# A nanobody against GTP cyclohydrolase 1

The target is GTP cyclohydrolase 1 from Actinomycetota.

Target sequence: MTSTATLHAVEDDPVDRARAMSAVADLLIALGYDVADEHLADTPRRVVDALIDMTTSHPFVMTTFPNDERYDQPVVVRGIRFTSLCEHHLLPFRGEVDVAYLPGTRLVGLSKLARVVERHARRLQVQERMTVQIADDLEEALDPRGVAVVVRAEHLCMSIRGVRTPGAETRTAAVRGAFQNDPELRFALRTETSGRMP

Starting nanobody, numbered sequentially rather than by an antibody scheme: QVQLVESGGGLVQAGGSLRLSCAASGYTFSNYSMGWFRQAPGKEREGVAAMDDLSRYRLYADSVKGRFTISRDKGKNTVYLQMDSLKPEDTATYYCAASRLLGDSSNFKHWGQGTQVTVSS

Backbone model:
């Protein structure tokens, strides 16, 4: 079977930057700002650049290796930092993801787990959906005996508008396969004796 | 289950064009990257084109770059391969495939049955 590793990227679906910049300028005008002001003249471009950056991830090859030595303990990576953009308000949410899998026939490099997180974080998102999508990717790619994903994040829409609860943390989890039925496997996800579990 | 059905193959003269379609049966393509592969008799299956689930990244084999274009219509759950300036060496069975992640063929878990493209000189 031939891999996609011999394929070379061509960005064929470009963002319409001129249209996006015009829309931001129109938004500022509608909000009562003078976009000809020297301090605001570059703001539409800067906003568009930031939004593109927050909603872009590069494709990667999800290389896996045979589990020939039959490693049978959980592989756990904690504290994968992320920033995402809440699709409801276009305000950021950010935090950390803990990822664990119990190997079946395949193992994967640590950097690829972080890349899966980045893939789903760098989009318009809802935290619950992002959590499930990471788990789904890992299940399909690794065919593991189990997967667990925990996301902890602060949402700016809660800290600076609406409820205004600075420092509040939202936690979501997706627990699959062996992690559903084995409390000892779930303990591997804990960062200390806090008792917070999915 | 994701089921993929290719169509649009056929016989065409060199220099001609064809558009292949791949329709999903009973499922949406959300969160799936899509790829086109081809296999000529006596050769290994090779990747031709792929695109990610957000349609932000498109990848092509060097042999088809500039001649083939991958695209999708999420409303119809269909991915396309526009093949222009066809050459006899493009003759092969073309397969549509889906994966949650781009990668080697082991990552593509869902495959269509294939459609024949024959390019005569």
């Amino acid at each position: 079977m031939t891999s996609t590793a011999t394929l070379h990227a061509v960005e064929d679906d470009p963002v319409d930057r001129a249209r996006a910049m015009s829309a931001v300028a129109d938004l500022l005008i509608a909000l009562g700002y003078d976009v000809a002001d020297e301090h605001l003249a570059d703001t539409p471009r800067r906003v568009v650049d930031a939004l593109i950056d927050m909603t872009t991830s590069h494709p990667f090859v999800m290389t896996t290796f045979p589990n020939d030595e039959r490693y049978d303990q959980p592989v756990v990576v904690r504290g994968i930092r992320f920033t995402s953009l809440c699709e409801h308000h276009l305000l950021p949410f950010r935090g950390e993801v803990d990822v664990a899998y119990l190997p079946g026939t395949r193992l994967v490099g640590l950097s690829k787990l972080a890349r899966v997180v980045e893939r789903h974080a760098r989009r318009l998102q809802v935290q619950e959906r992002m959590t499930v999508q990471i788990a789904d990717d890992l299940e399909e790619a690794l065919d593991p005996r189990g997967v667990a994903v925990v996301v902890r994040a602060e949402h700016l829409c809660m800290s600076i508008r609406g409820v205004r609860t600075p420092g509040a943390e939202t936690r979501t989890a997706a627990v699959r396969g062996a992690f559903q039925n084995d409390p000892e496997l779930r303990f591997a996800l804990r960062t200390e004796t806090s008792g917070r579990m999915p | 289950q994701v089921q993929l059905v290719e169509s649009g193959g056929g016989l065409v003269q060199a220099g001609g064009s064809l558009r292949l379609s791949c329709a999903a049966s009973g499922y949406t393509f959300s969160n799936y990257s899509m790829g086109w592969f081809r296999q000529a008799p006596g050769k290994e299956r090779e990747g031709v084109a792929a695109m990610d689930d957000l349609s932000r990244y498109r990848l092509y084999a060097d042999s088809v770059k500039g001649r083939f274009t991958i695209s999708r219509d999420k409303g119809k759950n269909t991915v396309y391969l526009q093949m222009d300036s066809l050459k006899p060496e493009d003759t092969a069975t073309y397969y549509c495939a889906a994966s949650r992640l781009l990668g080697d063929s082991s990552n593509f878990k869902h495959w269509g049955q294939g459609t024949q493209v024959t390019v005569s000189s």

None of these binders has been made or tested, and all structures and binding effects are computed predictions.

## The CDR2 and CDR3 loops

Binder S105, in CDR3, only grazes target M1, T2 and S3. Does binding survive S105D intact?

Prediction: Yes, intact. The aspartate finds no steady partner, suggesting that this position contributes little. The starting design stays.

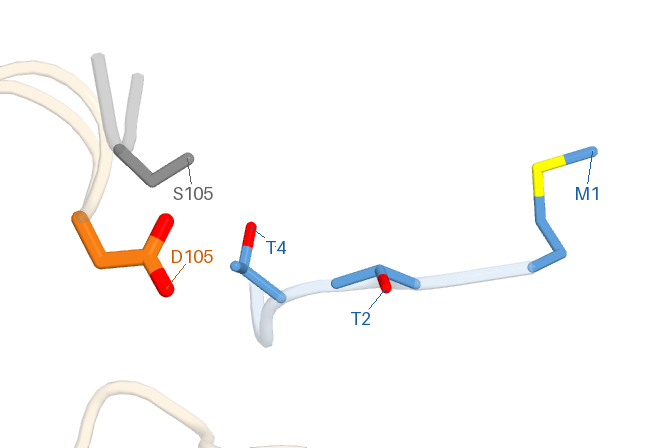
S105D near target M1, T2 and T4, with the old side chain gray, the new one orange and target residues blue. Each close-up shows one of several predicted models, with close polar atoms joined by dashes; the text goes by what most predictions agree on, which may be fewer bonds.

Binder S55, in CDR2, has no lasting target contact. In which direction does S55D shift affinity?

Prediction: Neither direction; affinity is likely unchanged. D55 also goes unpartnered, which probably explains the indifference. The mutation is set aside.

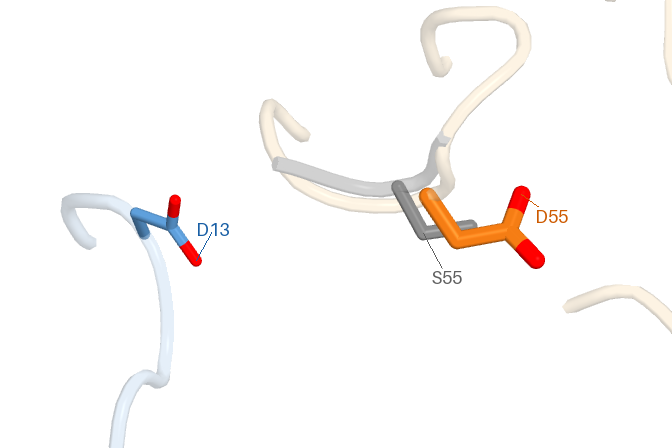
S55D with target D13.

In CDR2, binder D53 forms salt bridges with target R119 and R123, and binder R56 hydrogen-bonds to the backbone of target T55. In CDR3, L102 pairs backbones with target M62. Do D53N, R56K and L102F together reduce affinity?

Prediction: No, they leave it about as is. N53 hydrogen-bonds to target R119, while binder D52 takes up a salt bridge to that arginine. K56 pairs backbones with target D12 and touches V15; F102 keeps its backbone bond and meets target P59. Gains and losses may cancel, and none of the mutations is retained.

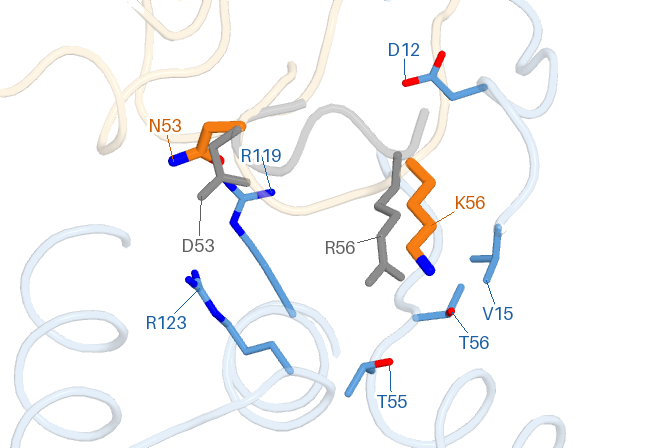
R56K and D53N among target D12, V15, T55, T56, R119 and R123.

Binder Y57, in CDR2, lies against target S57, H58 and P59 and hydrogen-bonds to the backbone of that serine. Is the Y57L variant predicted to bind more strongly?

Prediction: No, it appears comparable. Leucine keeps only the contact with target P59, so a nonpolar group against the proline may be enough. Tyrosine stays.

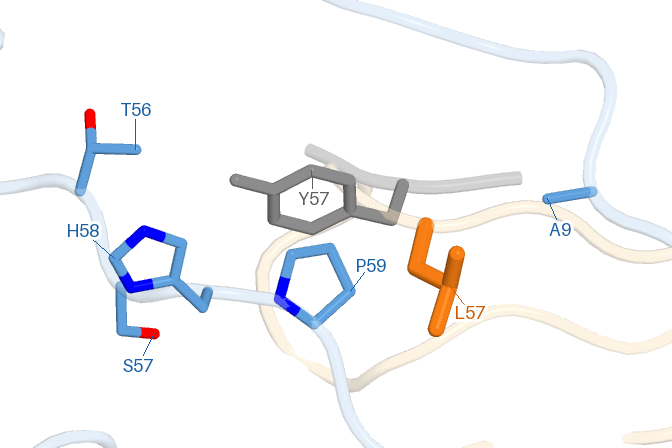
Y57L beside target T56, S57, H58 and P59.

Binder L101, in CDR3, nestles among target F60, M62, R119 and D137. Would L101F be a gain or a loss for binding?

Prediction: A gain. Phenylalanine keeps those neighbours and also reaches target V116 and A141, probably filling this partly nonpolar pocket more fully. Binder Y32 and K109 also gain hydrogen bonds to target E140, while binder R100 loses one. This candidate becomes the best design so far.

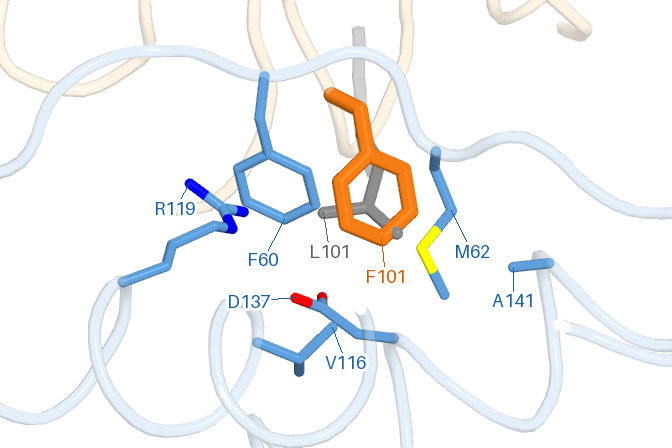
L101F among target F60, M62, V116, R119, D137 and A141.

Binder D104, in CDR3, rests on target V61. What is the call on D104A: keep, cut or indifferent?

Prediction: Indifferent; binding is flat. Alanine hardly reaches the valine, so that contact seems dispensable. The L101F design remains the reference.

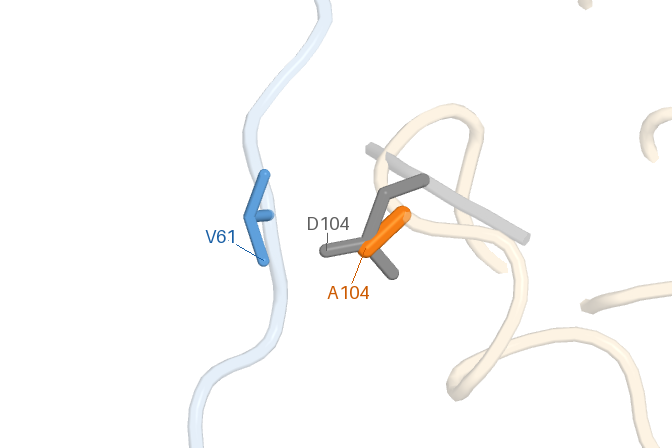
D104A next to target V61.

## CDR1 and CDR2 beside the target helices

Binder Y32, in CDR1, hydrogen-bonds to target E140. Does binding survive Y32K intact?

Prediction: No, it weakens. Despite its opposite charge, lysine forms no steady link to the glutamate. The bonds from binder N31 to target Q133 and from binder D53 to target R119 also disappear. The cost may lie in this wider rearrangement, and the mutation is dropped.

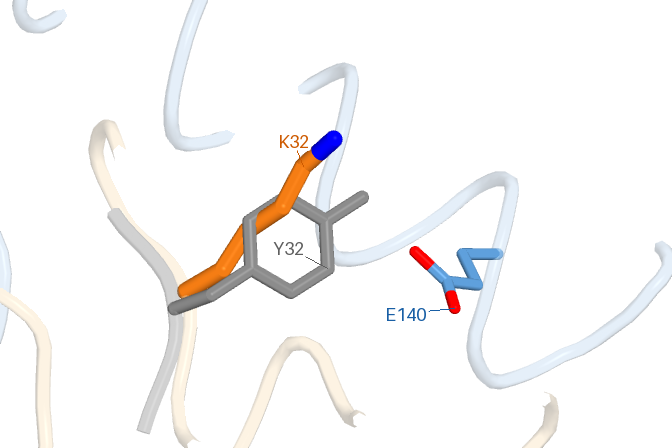
Y32K with target E140.

Binder L54, in CDR2, leans on target R123. Which way does L54R shift affinity?

Prediction: Downward; affinity likely drops. The arginine gains a hydrogen bond to the backbone of target R122 but brings positive charge close to target R123. Repulsion is a plausible cause, along with the loss of binder N31's backbone bond to target R119. Leucine stays.

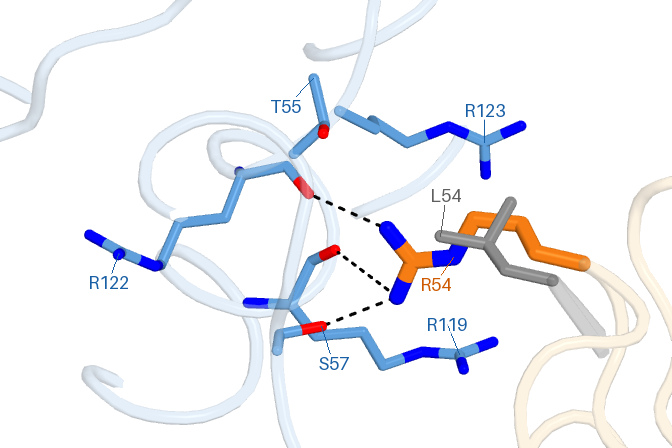
L54R near target S57, R119, R122 and R123.

## CDR3 and the neighbouring loops

In CDR3, binder F101 occupies the pocket by target M62, L102 now touches target P59, and S106 has no steady contact. Do F101L, L102I and S106G together reduce affinity?

Prediction: No, they raise it. L101 makes a smaller set of contacts, with target M62, R119 and D137. I102 sits against target V61 and pairs backbones with M62, while G106 stays free. In CDR2, D52 replaces D53 as the salt-bridge partner of target R119.

Branched isoleucine favors an extended backbone and glycine eases turns, so the loop may seat better, though no single mutation can be credited. This is now the best design so far, differing from the start by L102I and S106G.

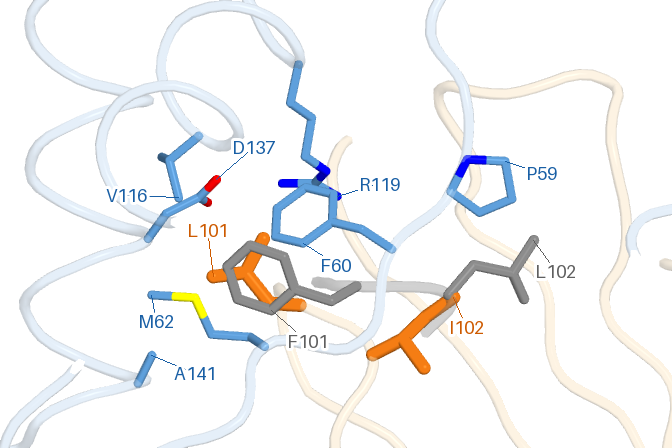
F101L and L102I with target P59, F60, M62, V116, R119 and D137.

Binder K109, in CDR3, lies along target E140 and hydrogen-bonds to its backbone. Is the K109A variant predicted to bind more strongly?

Prediction: No, it appears to bind more weakly. Alanine still touches the glutamate but cannot supply the hydrogen bond or a complementary charge, which probably accounts for some of the loss. Lysine is retained.

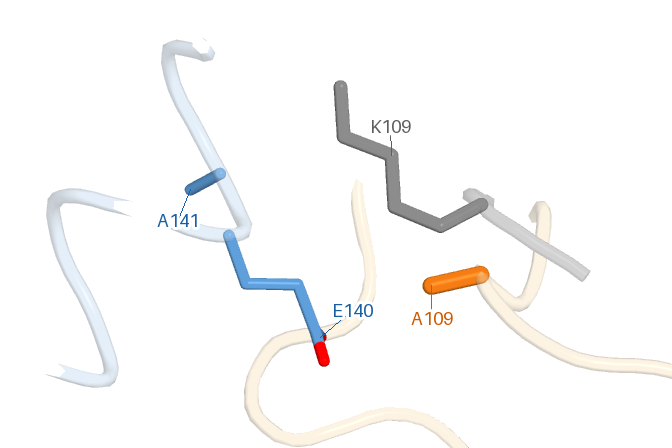
K109A beside target E140 and A141.

In CDR3, binder S99 brushes target E140, G103 brushes target V61, and I102 holds target V61 and the M62 backbone. Would S99R, I102L and G103L together be a gain or a loss?

Prediction: A large loss. The binder shifts position, neither leucine keeps a steady contact, and R99 still only skims target E140. Added bulk may dislodge the loop, but the blame cannot be divided among the mutations. All are discarded.

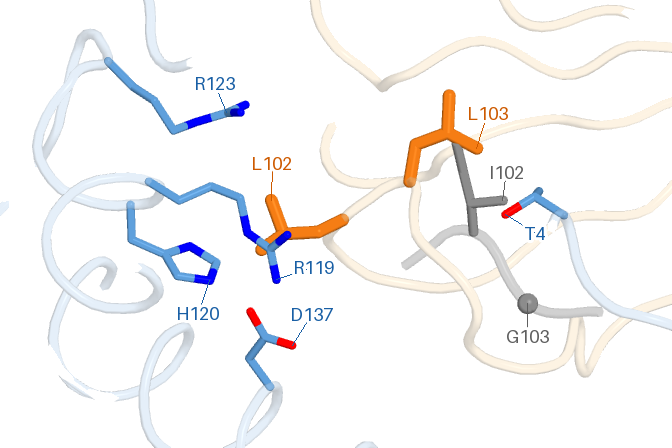
I102L and G103L with target T4, R119, H120, R123 and D137, the old binder superimposed on the new pose.

Binder N31, in CDR1, hydrogen-bonds to target Q133 and, through its backbone, to target R119. Is N31D a keep, a cut or indifferent?

Prediction: Cut; binding worsens. Aspartate preserves both bonds, so the local contacts do not explain the decline. Asparagine stays.

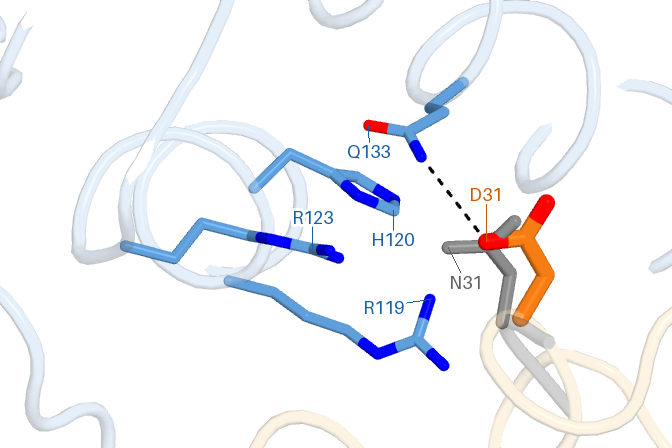
N31D among target R119, H120, R123 and Q133.

Binder L101 sits against target M62, R119 and D137. Does binding survive L101R intact?

Prediction: No, it weakens. Arginine forms a salt bridge with target D137 and touches F60 and M62, but it loses target R119 and the binder shifts. A partly nonpolar pocket bordered by an arginine probably suits an uncharged side chain better. The mutation is not kept.

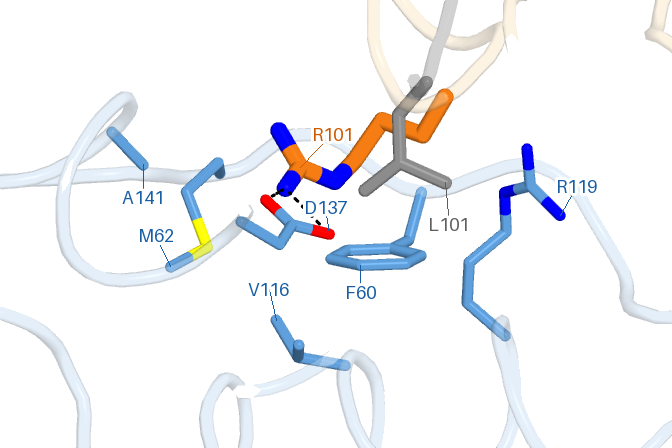
L101R with target F60, M62, V116, R119 and D137, the old binder overlaid on the new pose.

Binder N31 bonds to target R119 and Q133, L101 occupies the pocket, and D104 lightly touches target V61 and T63. In which direction do N31T, L101I and D104S together shift affinity?

Prediction: Sharply downward; affinity likely drops a long way. T31 loses both bonds. I101 touches target F60, M62 and R119 but not D137, while S104 pairs backbones with target M62 and meets T63. The detachment of position 31 may contribute, though the effects are not separable. The candidate is dropped.

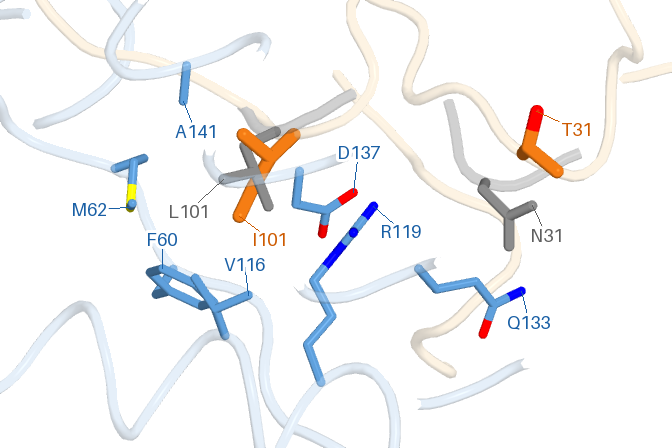
L101I and N31T with target F60, M62, V116, R119, Q133 and D137.

Binder L54 lies across target R119 and R123, L101 contacts target M62, R119 and D137, and D104 skims target V61 and T63. Do L54I, L101H and D104E together reduce affinity?

Prediction: Yes, they reduce it greatly. I54 keeps both arginine contacts, and E104 has no steady partner. H101 hydrogen-bonds to target D137 and touches F60 and M62, but leaves R119. As with L101R, polarity in the pocket may be costly, although this candidate does not isolate it. The best design so far is unchanged.

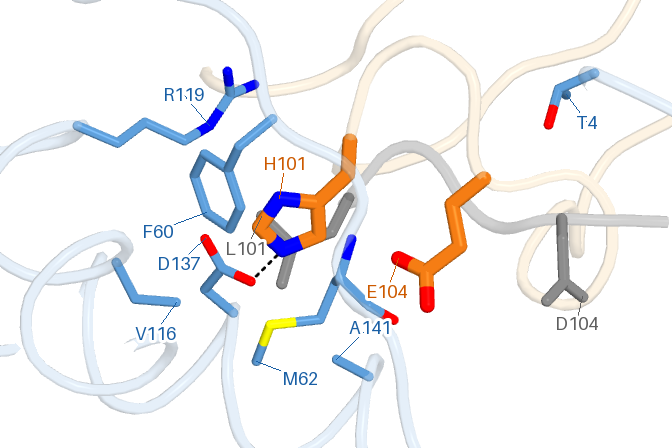
L101H and D104E with target T4, F60, M62, V116, R119 and D137.

## The tyrosines of CDR1 and CDR2

In the design carrying I102 and G106, binder Y32 still hydrogen-bonds to target E140. Is the Y32K variant of this design predicted to bind more strongly?

Prediction: Yes, it appears to bind more strongly. K32 gives up the hydrogen bond and only grazes target R119, while an unfavorable closeness between binder R100 and target R119 disappears. That relief is an incomplete explanation, since it also accompanies N31D. The same mutation hurts the L101F design, so its effect evidently depends on the surrounding loops. Y32K joins the best design so far.

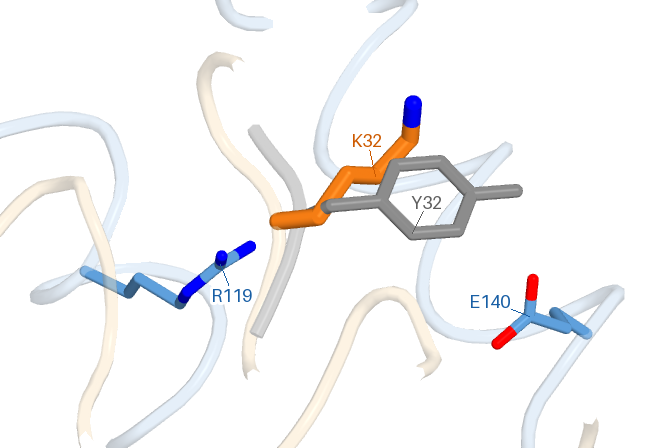
Y32K with target R119 and E140.

Binder Y57 now lies against target V10, E11, T56, H58 and P59. Would Y57F be a gain or a loss?

Prediction: Neither one. Phenylalanine keeps all these contacts except target T56, suggesting, as Y57L does, that the hydroxyl adds little. Tyrosine stays.

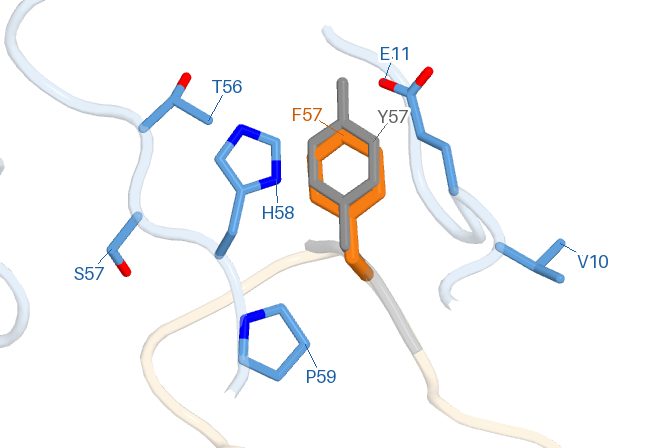
Y57F among target V10, E11, T56, H58 and P59.

## The whole interface

The best design overall carries Y32K, L102I and S106G. It is predicted to bind far better than the starting nanobody, with a confidently modelled interface.

Final sequence: QVQLVESGGGLVQAGGSLRLSCAASGYTFSNKSMGWFRQAPGKEREGVAAMDDLSRYRLYADSVKGRFTISRDKGKNTVYLQMDSLKPEDTATYYCAASRLIGDSGNFKHWGQGTQVTVSS

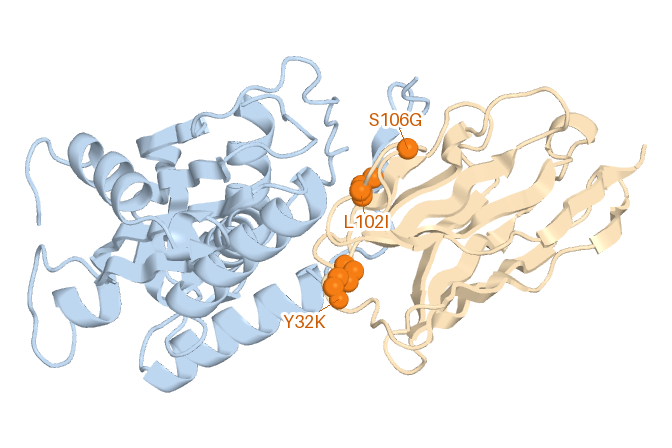
The final complex, with the target pale blue, the binder pale orange and the side chains that differ from the start as orange spheres.

Against this target, the predictions favor a hydrophobic side chain, leucine or phenylalanine, at binder position 101, in the pocket formed by target M62, V116, R119 and D137. Beside it, the favored loop has I102 against target V61, pairing backbones with M62, and glycines at binder positions 103 and 106.

Around the pocket, the models favor complementary charges: binder R100 with target D137, binder K109 along target E140, and binder D52 with target R119. Neutral N31 and nonpolar L54 suit the area around target R119 and R123. Binder residues 56 to 60 form backbone bonds with target H8, V10 and D12, while binder R56 and R58 make salt bridges to target E11 and D12. Position 57 accepts each of the sizeable hydrophobic side chains tried, and positions 55, 104 and 105 tolerate the single mutations made there.

The predictions disfavor positive charge at binder position 54 or 101, aspartate at 31 and trimming K109 to alanine. More tentatively, they argue against histidine at 101 and added bulk at 99 and 103. They favor lysine at 32 only in the design with L101, I102 and G106, so a mutation is worth reassessing whenever the neighbouring loops change.